A tyrosine lies on the strands of this target, with leucines, histidines and a run of lysines for company. The target is a bacterial OB-fold domain-containing protein from Bacteriovoracales, possibly just one domain of it, and the binder is a helical minibinder of 68 residues.

The target sequence: MNKLFLTTLIFILTSCGSSKTFLGQKQGSVYSSTILKRNPSDGAEVALKARIHKKLKNNYYLVQDQEGMILVRIPEKLFGLDTDYNYQTLFLLKGETDNESKHFYVEIEELEVIKP

The starting binder: MSMAEISAMIDKLDEILEKIFGSDDDDDDDDLDDKFIAAVQEMVDFVNDNPDEEAREIFEKYLEKLVA

Modelled complex:
Amino acid sequence: MNKLFLTTLIFILTSCGSSKTFLGQKQGSVYSSTILKRNPSDGAEVALKARIHKKLKNNYYLVQDQEGMILVRIPEKLFGLDTDYNYQTLFLLKGETDNESKHFYVEIEELEVIKP
Amino acid sequence: MSMAEISAMIDKLDEILEKIFGSDDDDDDDDLDDKFIAAVQEMVDFVNDNPDEEAREIFEKYLEKLVA
Repeated sequence: MNKLFLTTLIFILTSCGSSKTFLGQKQGSVYSSTILKRNPSDGAEVALKARIHKKLKNNYYLVQDQEGMILVRIPEKLFGLDTDYNYQTLFLLKGETDNESKHFYVEIEELEVIKP
Repeated sequence: MSMAEISAMIDKLDEILEKIFGSDDDDDDDDLDDKFIAAVQEMVDFVNDNPDEEAREIFEKYLEKLVA
């Protein structure tokens, strides 16, 4: 119980900085994993470019960009039946941040393969 | 990265593996999922804040056990 209050206070303090905390107020802007993790919000629409590093349980994935890893959830239906990808496939992942459930992650709502 | 920070990461990883693989899996997915994801989040935060190659190698080693 008390640990949840500490986590909430830290989140509020990090969000309560100036309104120009980093990538501005653009909806759907592409953010890095580091920026998302350092400024966790709840319910914000975000996008990131990342490769799938590992698949976890219950459709959670660790995805990785140039700066680090971030946890996302990708519903199986978004891959489609014939999505062909590997560890090197770069995705544009669009979704909504979730910070209510004791942990921060991005619930992915759309994905697109980025061809180099 | 100090050896104390690496040791704490290893202790956390061992605890997570014990919760996931050492107990029966007849509980609801939501409850176990929350504990699993919260612990993974802590490990990811630690590795992201300390992008040491040694810490990453240790993290990758334990990740293979999680997905295997």

Every structure here is computed, and every outcome comes from a calculated assessment of the interface, with nothing measured. All mutations are in the binder. The starting design is our first running best, and it cannot be placed reliably on the target, so its residues have no assignable contacts.

How does isoleucine in place of Val40 in helix 2, with leucine in place of Glu64 in helix 3, look for binding?

Prediction: Poor; modelled binding deteriorates. This variant has no dependable placement either, so contacts cannot tell us why. We keep the starting design.

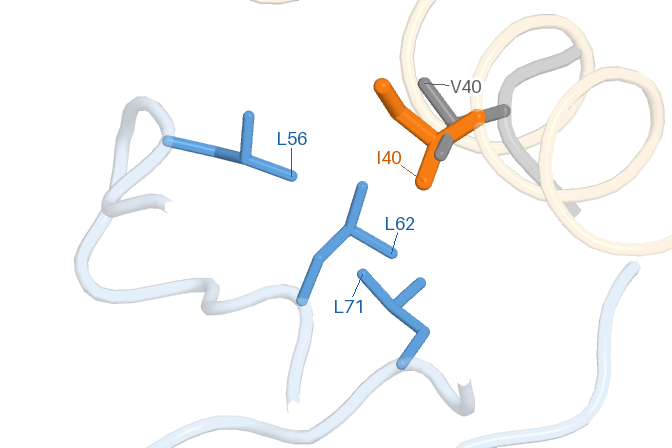
Isoleucine in place of Val40 near target Leu56, Leu62 and Leu71, with the old side chain gray, the new one orange and target residues blue. The close-ups each come from a single predicted structure, whose polar contacts are dashed; some don't hold up in repeat predictions, and the text doesn't count them.

Does glutamate in place of Asp29, with valine in place of Ala38, both in helix 2, weaken the interaction?

Prediction: No, the computed interaction is essentially unaffected. Glu29 finds no lasting partner and Val38 only grazes target His103, which may be too little to matter. Neither is kept.

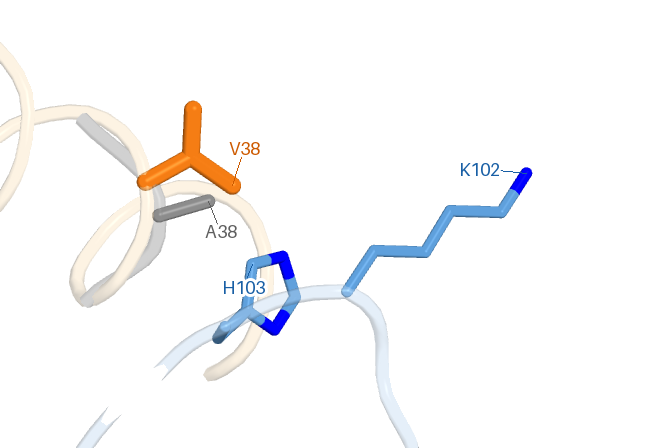
Valine in place of Ala38, beside target Lys102 and His103.

What do isoleucine in place of Asp33 and phenylalanine in place of Ile37, both in helix 2, do to the strength of the complex?

Prediction: They weaken it. The helix gains hydrophobic surface, but no trustworthy arrangement emerges to explain the result. Both are dropped.

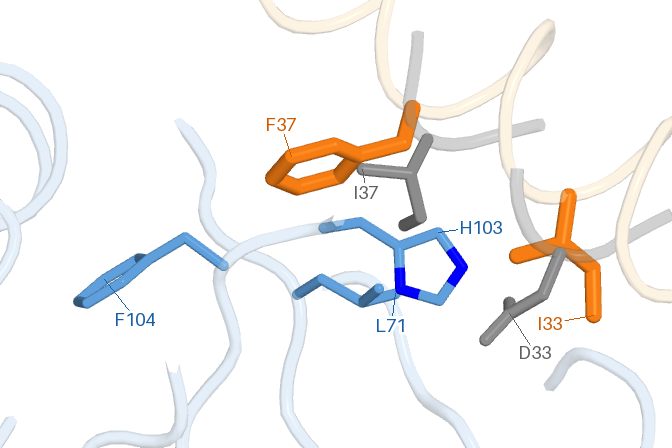
Phenylalanine in place of Ile37 and isoleucine in place of Asp33 near target Leu71, His103 and Phe104, with the old binder overlaid on the new pose.

Would one anticipate a variant with leucine in place of Asp29 and valine in place of Asn48, again in helix 2, to bind less well than the running best?

Prediction: Yes, weaker binding is anticipated. Two polar side chains become nonpolar, but with the binder's position unresolved, the cause stays open. The starting design stands.

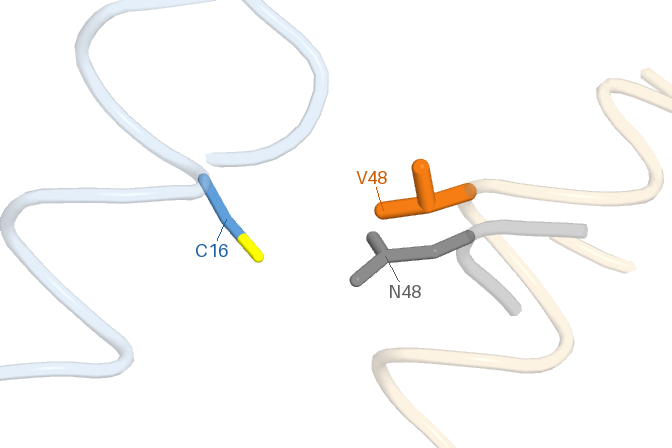
Valine in place of Asn48 near target Cys16, with the old binder overlaid on the new pose.

True or false: tryptophan in place of Ile37, with serine in place of Gln41 a turn along helix 2, strengthens binding.

Prediction: False; expected binding is essentially unchanged. One side chain grows, the other shrinks, and there are still no reliable contacts to interpret. Neither mutation goes forward.

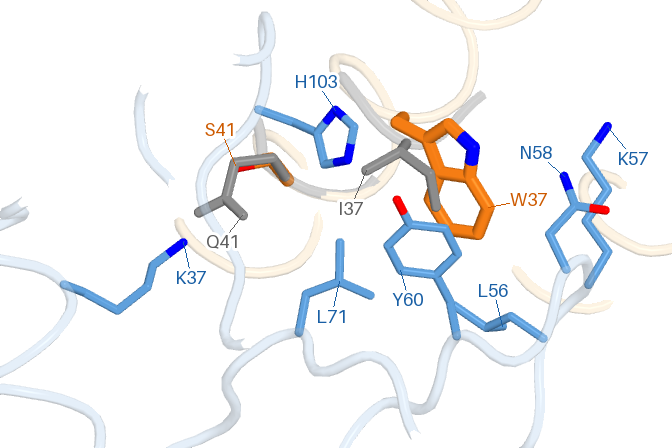
Tryptophan in place of Ile37 and serine in place of Gln41, with target residues including Leu56, Tyr60, Leu71 and His103.

With aspartate in place of Ala38 in helix 2 and lysine in place of Leu63 in helix 3, how well does this binder bind?

Prediction: Probably less well than before. Charges are costly to bury, but without a credible placement we cannot say whether that applies here. We discard both.

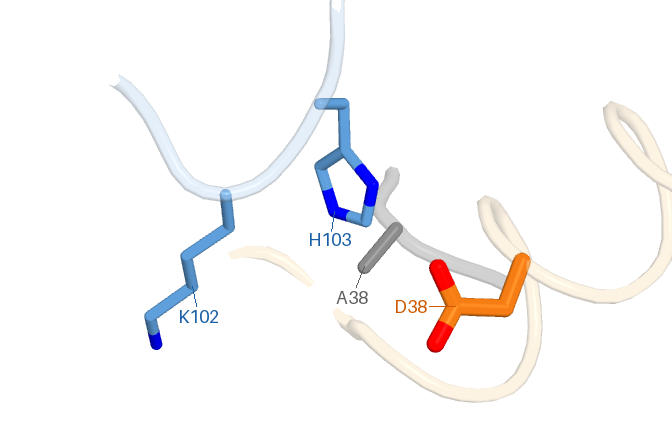
Aspartate in place of Ala38, beside target Lys102 and His103.

Take phenylalanine in place of Ala38 and serine in place of Val40 in helix 2, plus glutamine in place of Glu60 and aspartate in place of Glu64 in helix 3. How does this look for binding?

Prediction: Poor; computed binding deteriorates. The docking remains uncertain, and no single mutation can be blamed. The starting design remains the running best.

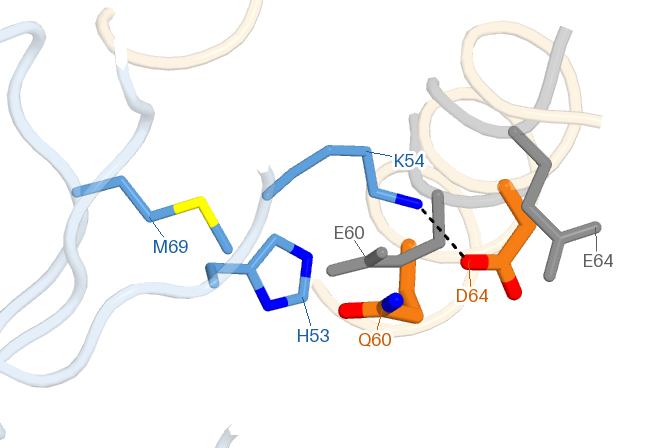
Glutamine in place of Glu60 and aspartate in place of Glu64, near target His53, Lys54 and Met69.

Do aspartate in place of Lys35 and leucine in place of Ile37 in helix 2, with isoleucine in place of Leu63 in helix 3, weaken the interaction?

Prediction: No, the modelled interaction tightens, and the binder now takes a definite position. Asp35 forms a salt bridge with target Lys102, which the old lysine might have repelled. Leu37 nestles among target Tyr60, Leu71 and His103, while Ile63 rests against target Lys54. Complementary charge and better shape plausibly both contribute. All three mutations enter the running best.

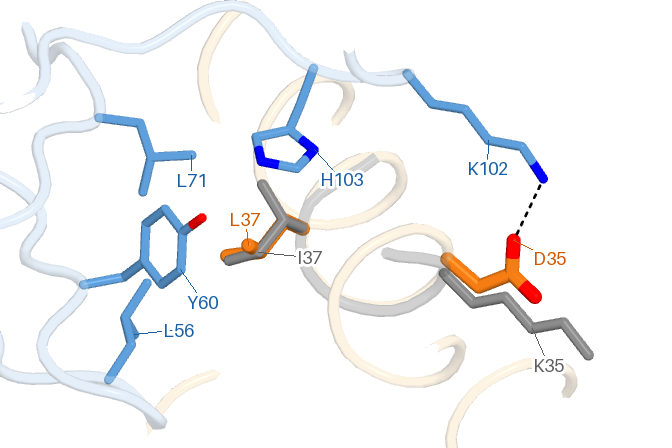
Leucine in place of Ile37 and aspartate in place of Lys35, with target Leu56, Tyr60, Leu71, Lys102 and His103.

Binder Asp33 hydrogen-bonds to target Asn58, while Ala68, ending the binder's tail, has no regular partner. What do isoleucine in place of Asp33 and proline in place of Ala68 do to the strength of the complex?

Prediction: They strengthen it greatly, and both are kept. Ile33 lies against target Asn58 and Pro68 against target Lys55. Binder Ile63, Glu64 and Leu66 gain backbone hydrogen bonds to target Lys54, which probably outweigh contacts lost with target Leu56, Gln64 and Met69. Ile33 also appeared in an earlier losing variant, so its context seems to matter.

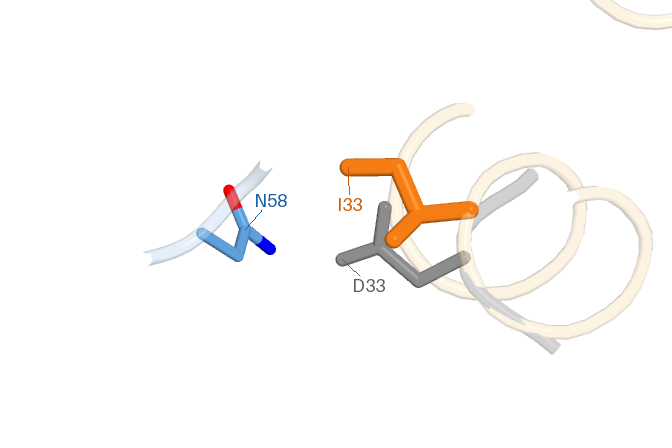
Isoleucine in place of Asp33, beside target Asn58.

Binder Asn48 skims target Lys37, Gly68 and Met69, and Phe59 in helix 3 leans on that methionine. In the tail, Leu66 and Val67 make backbone hydrogen bonds to target Lys54 and Lys57, respectively. Would one anticipate weaker binding with aspartate in place of Asn48, tyrosine in place of Phe59, valine in place of Leu66 and proline in place of Val67?

Prediction: No; one would anticipate better binding, and all four go forward. Asp48 makes a salt bridge to target Lys37, touches Gly68 and hydrogen-bonds to the Met69 backbone. Tyr59 keeps the methionine contact and hydrogen-bonds to target His53, as binder Glu60 stops doing so. Val66 retains its bond and adds packing on Lys54, while Pro67 lets go. The new polar pairings likely repay those losses.

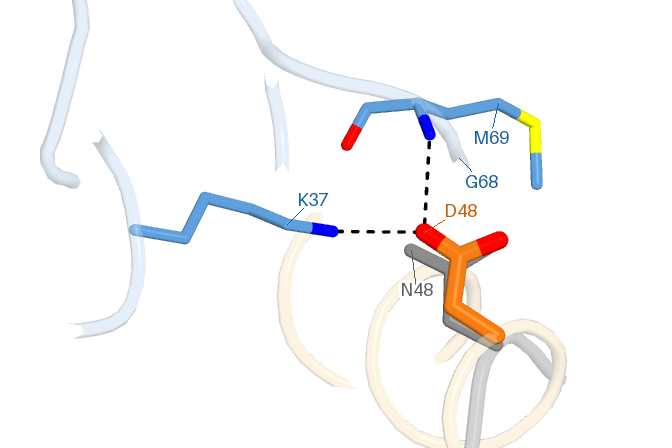
Aspartate in place of Asn48, with target Lys37, Gly68 and Met69.

Binder Val66 holds target Lys54, and Pro68 rests on target Lys55. True or false: glutamate in place of Val66, with tryptophan in place of Pro68, strengthens binding.

Prediction: False; modelled binding gets much weaker. Glu66 hardly reaches Lys54, and Trp68 settles on target Lys54 and Leu56. The binder shifts, its Leu37, Gln41 and Ile63 parting from target Leu56, Phe104 and Leu62, respectively. The bulkier tail seemingly disturbs the helices' fit. Neither mutation stays.

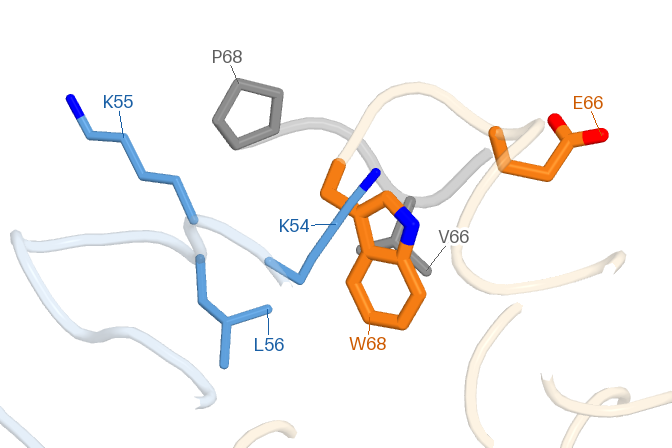
Tryptophan in place of Pro68 and glutamate in place of Val66, near target Lys54, Lys55 and Leu56.

Asp34 in helix 2 touches target Lys102 and hydrogen-bonds to His103, while binder Glu64 has its backbone bond to target Lys54. With phenylalanine in place of Asp34 and arginine in place of Glu64, how well does this binder bind?

Prediction: Probably far less well than before. It no longer docks convincingly. Removing two acids and adding a positive charge plausibly suits this lysine-rich surface badly. The running best is unchanged.

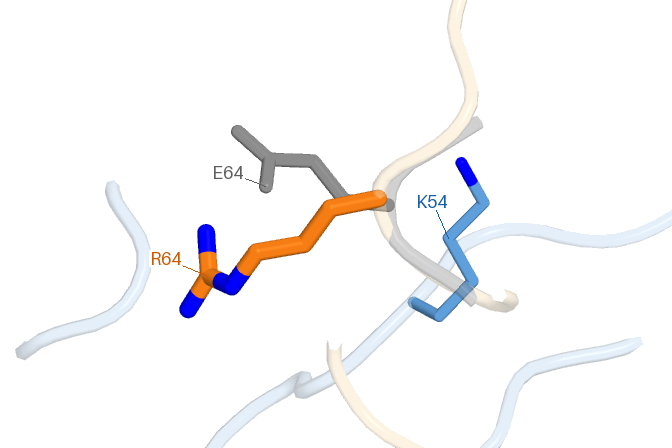
Arginine in place of Glu64 near target Lys54, with the variant overlaid on the earlier design's pose.

Phe21 in helix 1 lies against target Lys57, and binder Pro67 has no consistent contact. How does proline in place of Phe21, with aspartate in place of Pro67, look for binding?

Prediction: Unremarkable, with computed binding about the same. Pro21 leaves the target, while Asp67 gains a backbone hydrogen bond to Lys57, perhaps an even trade. Neither is adopted.

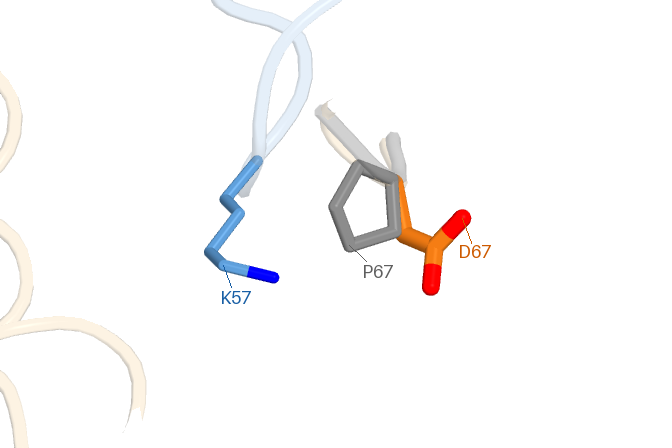
Aspartate in place of Pro67, beside target Lys57.

In helix 2, Asp45 forms a salt bridge with target Lys37, and Val47 just brushes target Met69. Does asparagine in place of Asp45, with isoleucine in place of Val47, weaken the interaction?

Prediction: No, the interaction is expected to tighten. Asn45 holds Lys37 through a hydrogen bond, and the larger Ile47 packs against Met69. Giving up a charge may cost little because binder Asp48 already pairs with that lysine. Both mutations are kept.

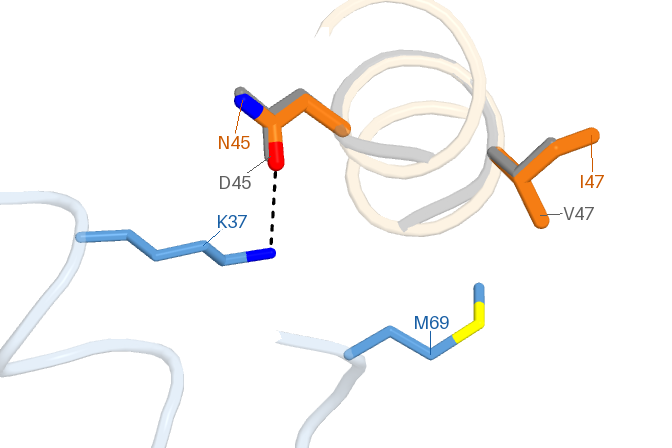
Asparagine in place of Asp45 and isoleucine in place of Val47, with target Lys37 and Met69.

Met1, at the binder's tip, has no stable contact, and Phe21 still meets target Lys57. What do serine in place of Met1 and alanine in place of Phe21 do to the strength of the complex?

Prediction: They strengthen it. Neither new residue engages the target consistently, so the contacts do not explain the gain. Both join the running best.

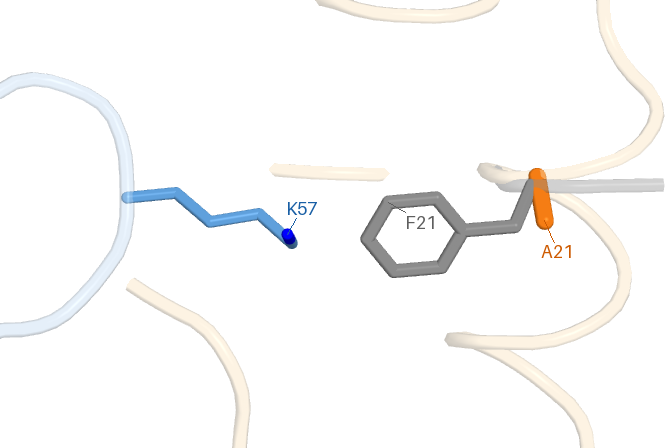
Alanine in place of Phe21, near target Lys57.

Binder Leu37 sits among target Leu56, Tyr60, Leu71 and His103, and binder Ile63 against target Lys54 and Leu62. Binder Glu60 grazes target His53, while Asp24, in a binder loop, has no fixed partner. Would one anticipate weaker binding with glycine in place of Asp24, isoleucine in place of Leu37, aspartate in place of Glu60 and leucine in place of Ile63?

Prediction: Yes, much weaker binding is anticipated. Gly24, Ile37 and Asp60 mirror their predecessors' contacts, but Leu63 stops packing on Lys54, though its backbone bond survives. Binder Ile47 loses target Met69, and Tyr59 loses target His53. Small changes of shape may spread across the interface. All four are dropped.

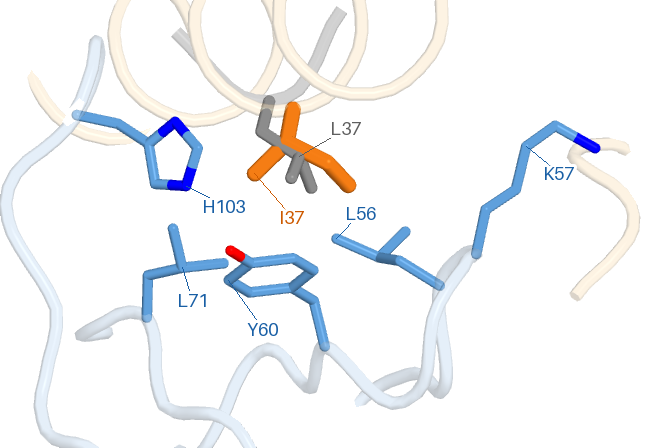
Isoleucine in place of Leu37, with target Leu56, Lys57, Tyr60, Leu71 and His103.

Binder Ile33 lies along target Lys57 and Asn58, and Leu37 occupies the patch around target Tyr60. With alanine in place of Ile33 and arginine in place of Leu37, how well does this binder bind?

Prediction: Probably far less well than before, with no reliable placement left. Alanine offers less packing surface and arginine brings charge to a largely hydrophobic patch; either could be responsible. Neither is retained.

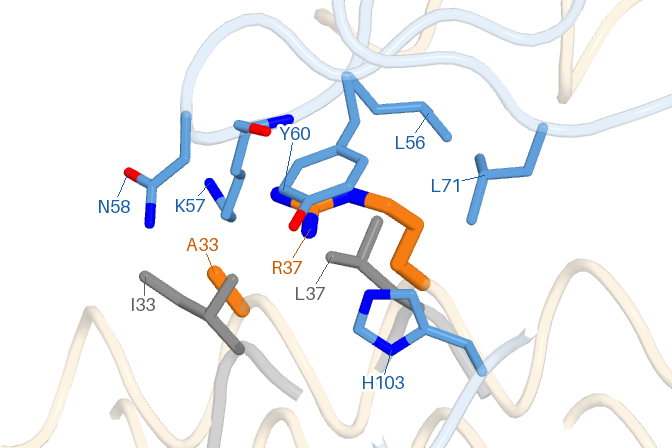
Arginine in place of Leu37 and alanine in place of Ile33, overlaid on the earlier design's pose near target residues including Asn58, Tyr60 and Leu71.

Leu17 in helix 1 and Phe36 in helix 2 lightly touch target Lys57 and Leu56, respectively. Binder Ala38 meets target Lys102, and Val66 has its backbone bond to target Lys54. True or false: alanine in place of Leu17, threonine in place of Phe36, glutamine in place of Ala38 and isoleucine in place of Val66 together strengthen binding.

Prediction: False; computed binding gets far weaker. Gln38 adds a hydrogen bond to the Lys102 backbone and Ile66 adds packing on Lys54. However, Ala17 and Thr36 disengage, and binder Ile20 and Ile47 lose target Lys57 and Met69, respectively. Perhaps Leu17 and Phe36 brace the binder's own fold. The variant is set aside.

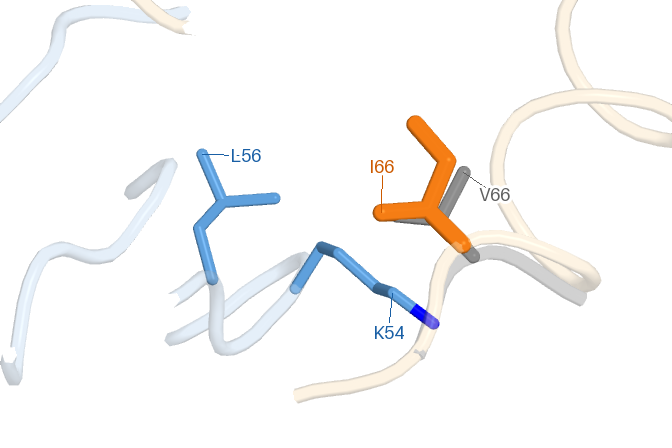
Isoleucine in place of Val66, near target Lys54 and Leu56.

The overall best is therefore the design completed by serine in place of Met1 and alanine in place of Phe21. It has a confidently modelled interface and is predicted to bind far better than the start.

Its sequence: SSMAEISAMIDKLDEILEKIAGSDDDDDDDDLIDDFLAAVQEMVNFIDDNPDEEAREIYEKYIEKVPP

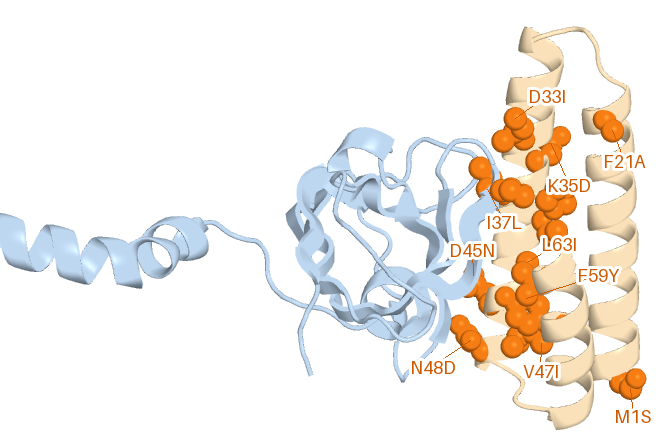
The whole final complex, with the target pale blue, the binder pale orange and side chains that differ from the start as orange spheres.

So what does this target want? The predictions favor a stripe of aliphatic side chains along binder helix 2: Ile33 against target Lys57 and Asn58, Leu37 in the patch around target Tyr60, and Val40, Val44 and Ile47 across target Leu62 and Met69. Around that stripe they favor polar partners, with binder Asp35 facing target Lys102, Asn45 and Asp48 facing target Lys37, and Gln41 bonding to the backbone of target Phe104. In helix 3 and the tail, they favor Tyr59 against target His53 and Met69, backbone hydrogen bonds from Ile63, Glu64 and Val66 to target Lys54, and a compact Pro68 on target Lys55.

The warnings are less certain, since every variant combines mutations. The predictions disfavor replacing the binder's acids with aromatic or positive residues near the target's lysines, putting charge at binder position 37, enlarging the tail, and trimming hydrophobic residues that may support the fold. They also caution against treating leucine and isoleucine as interchangeable at binder positions 37 and 63.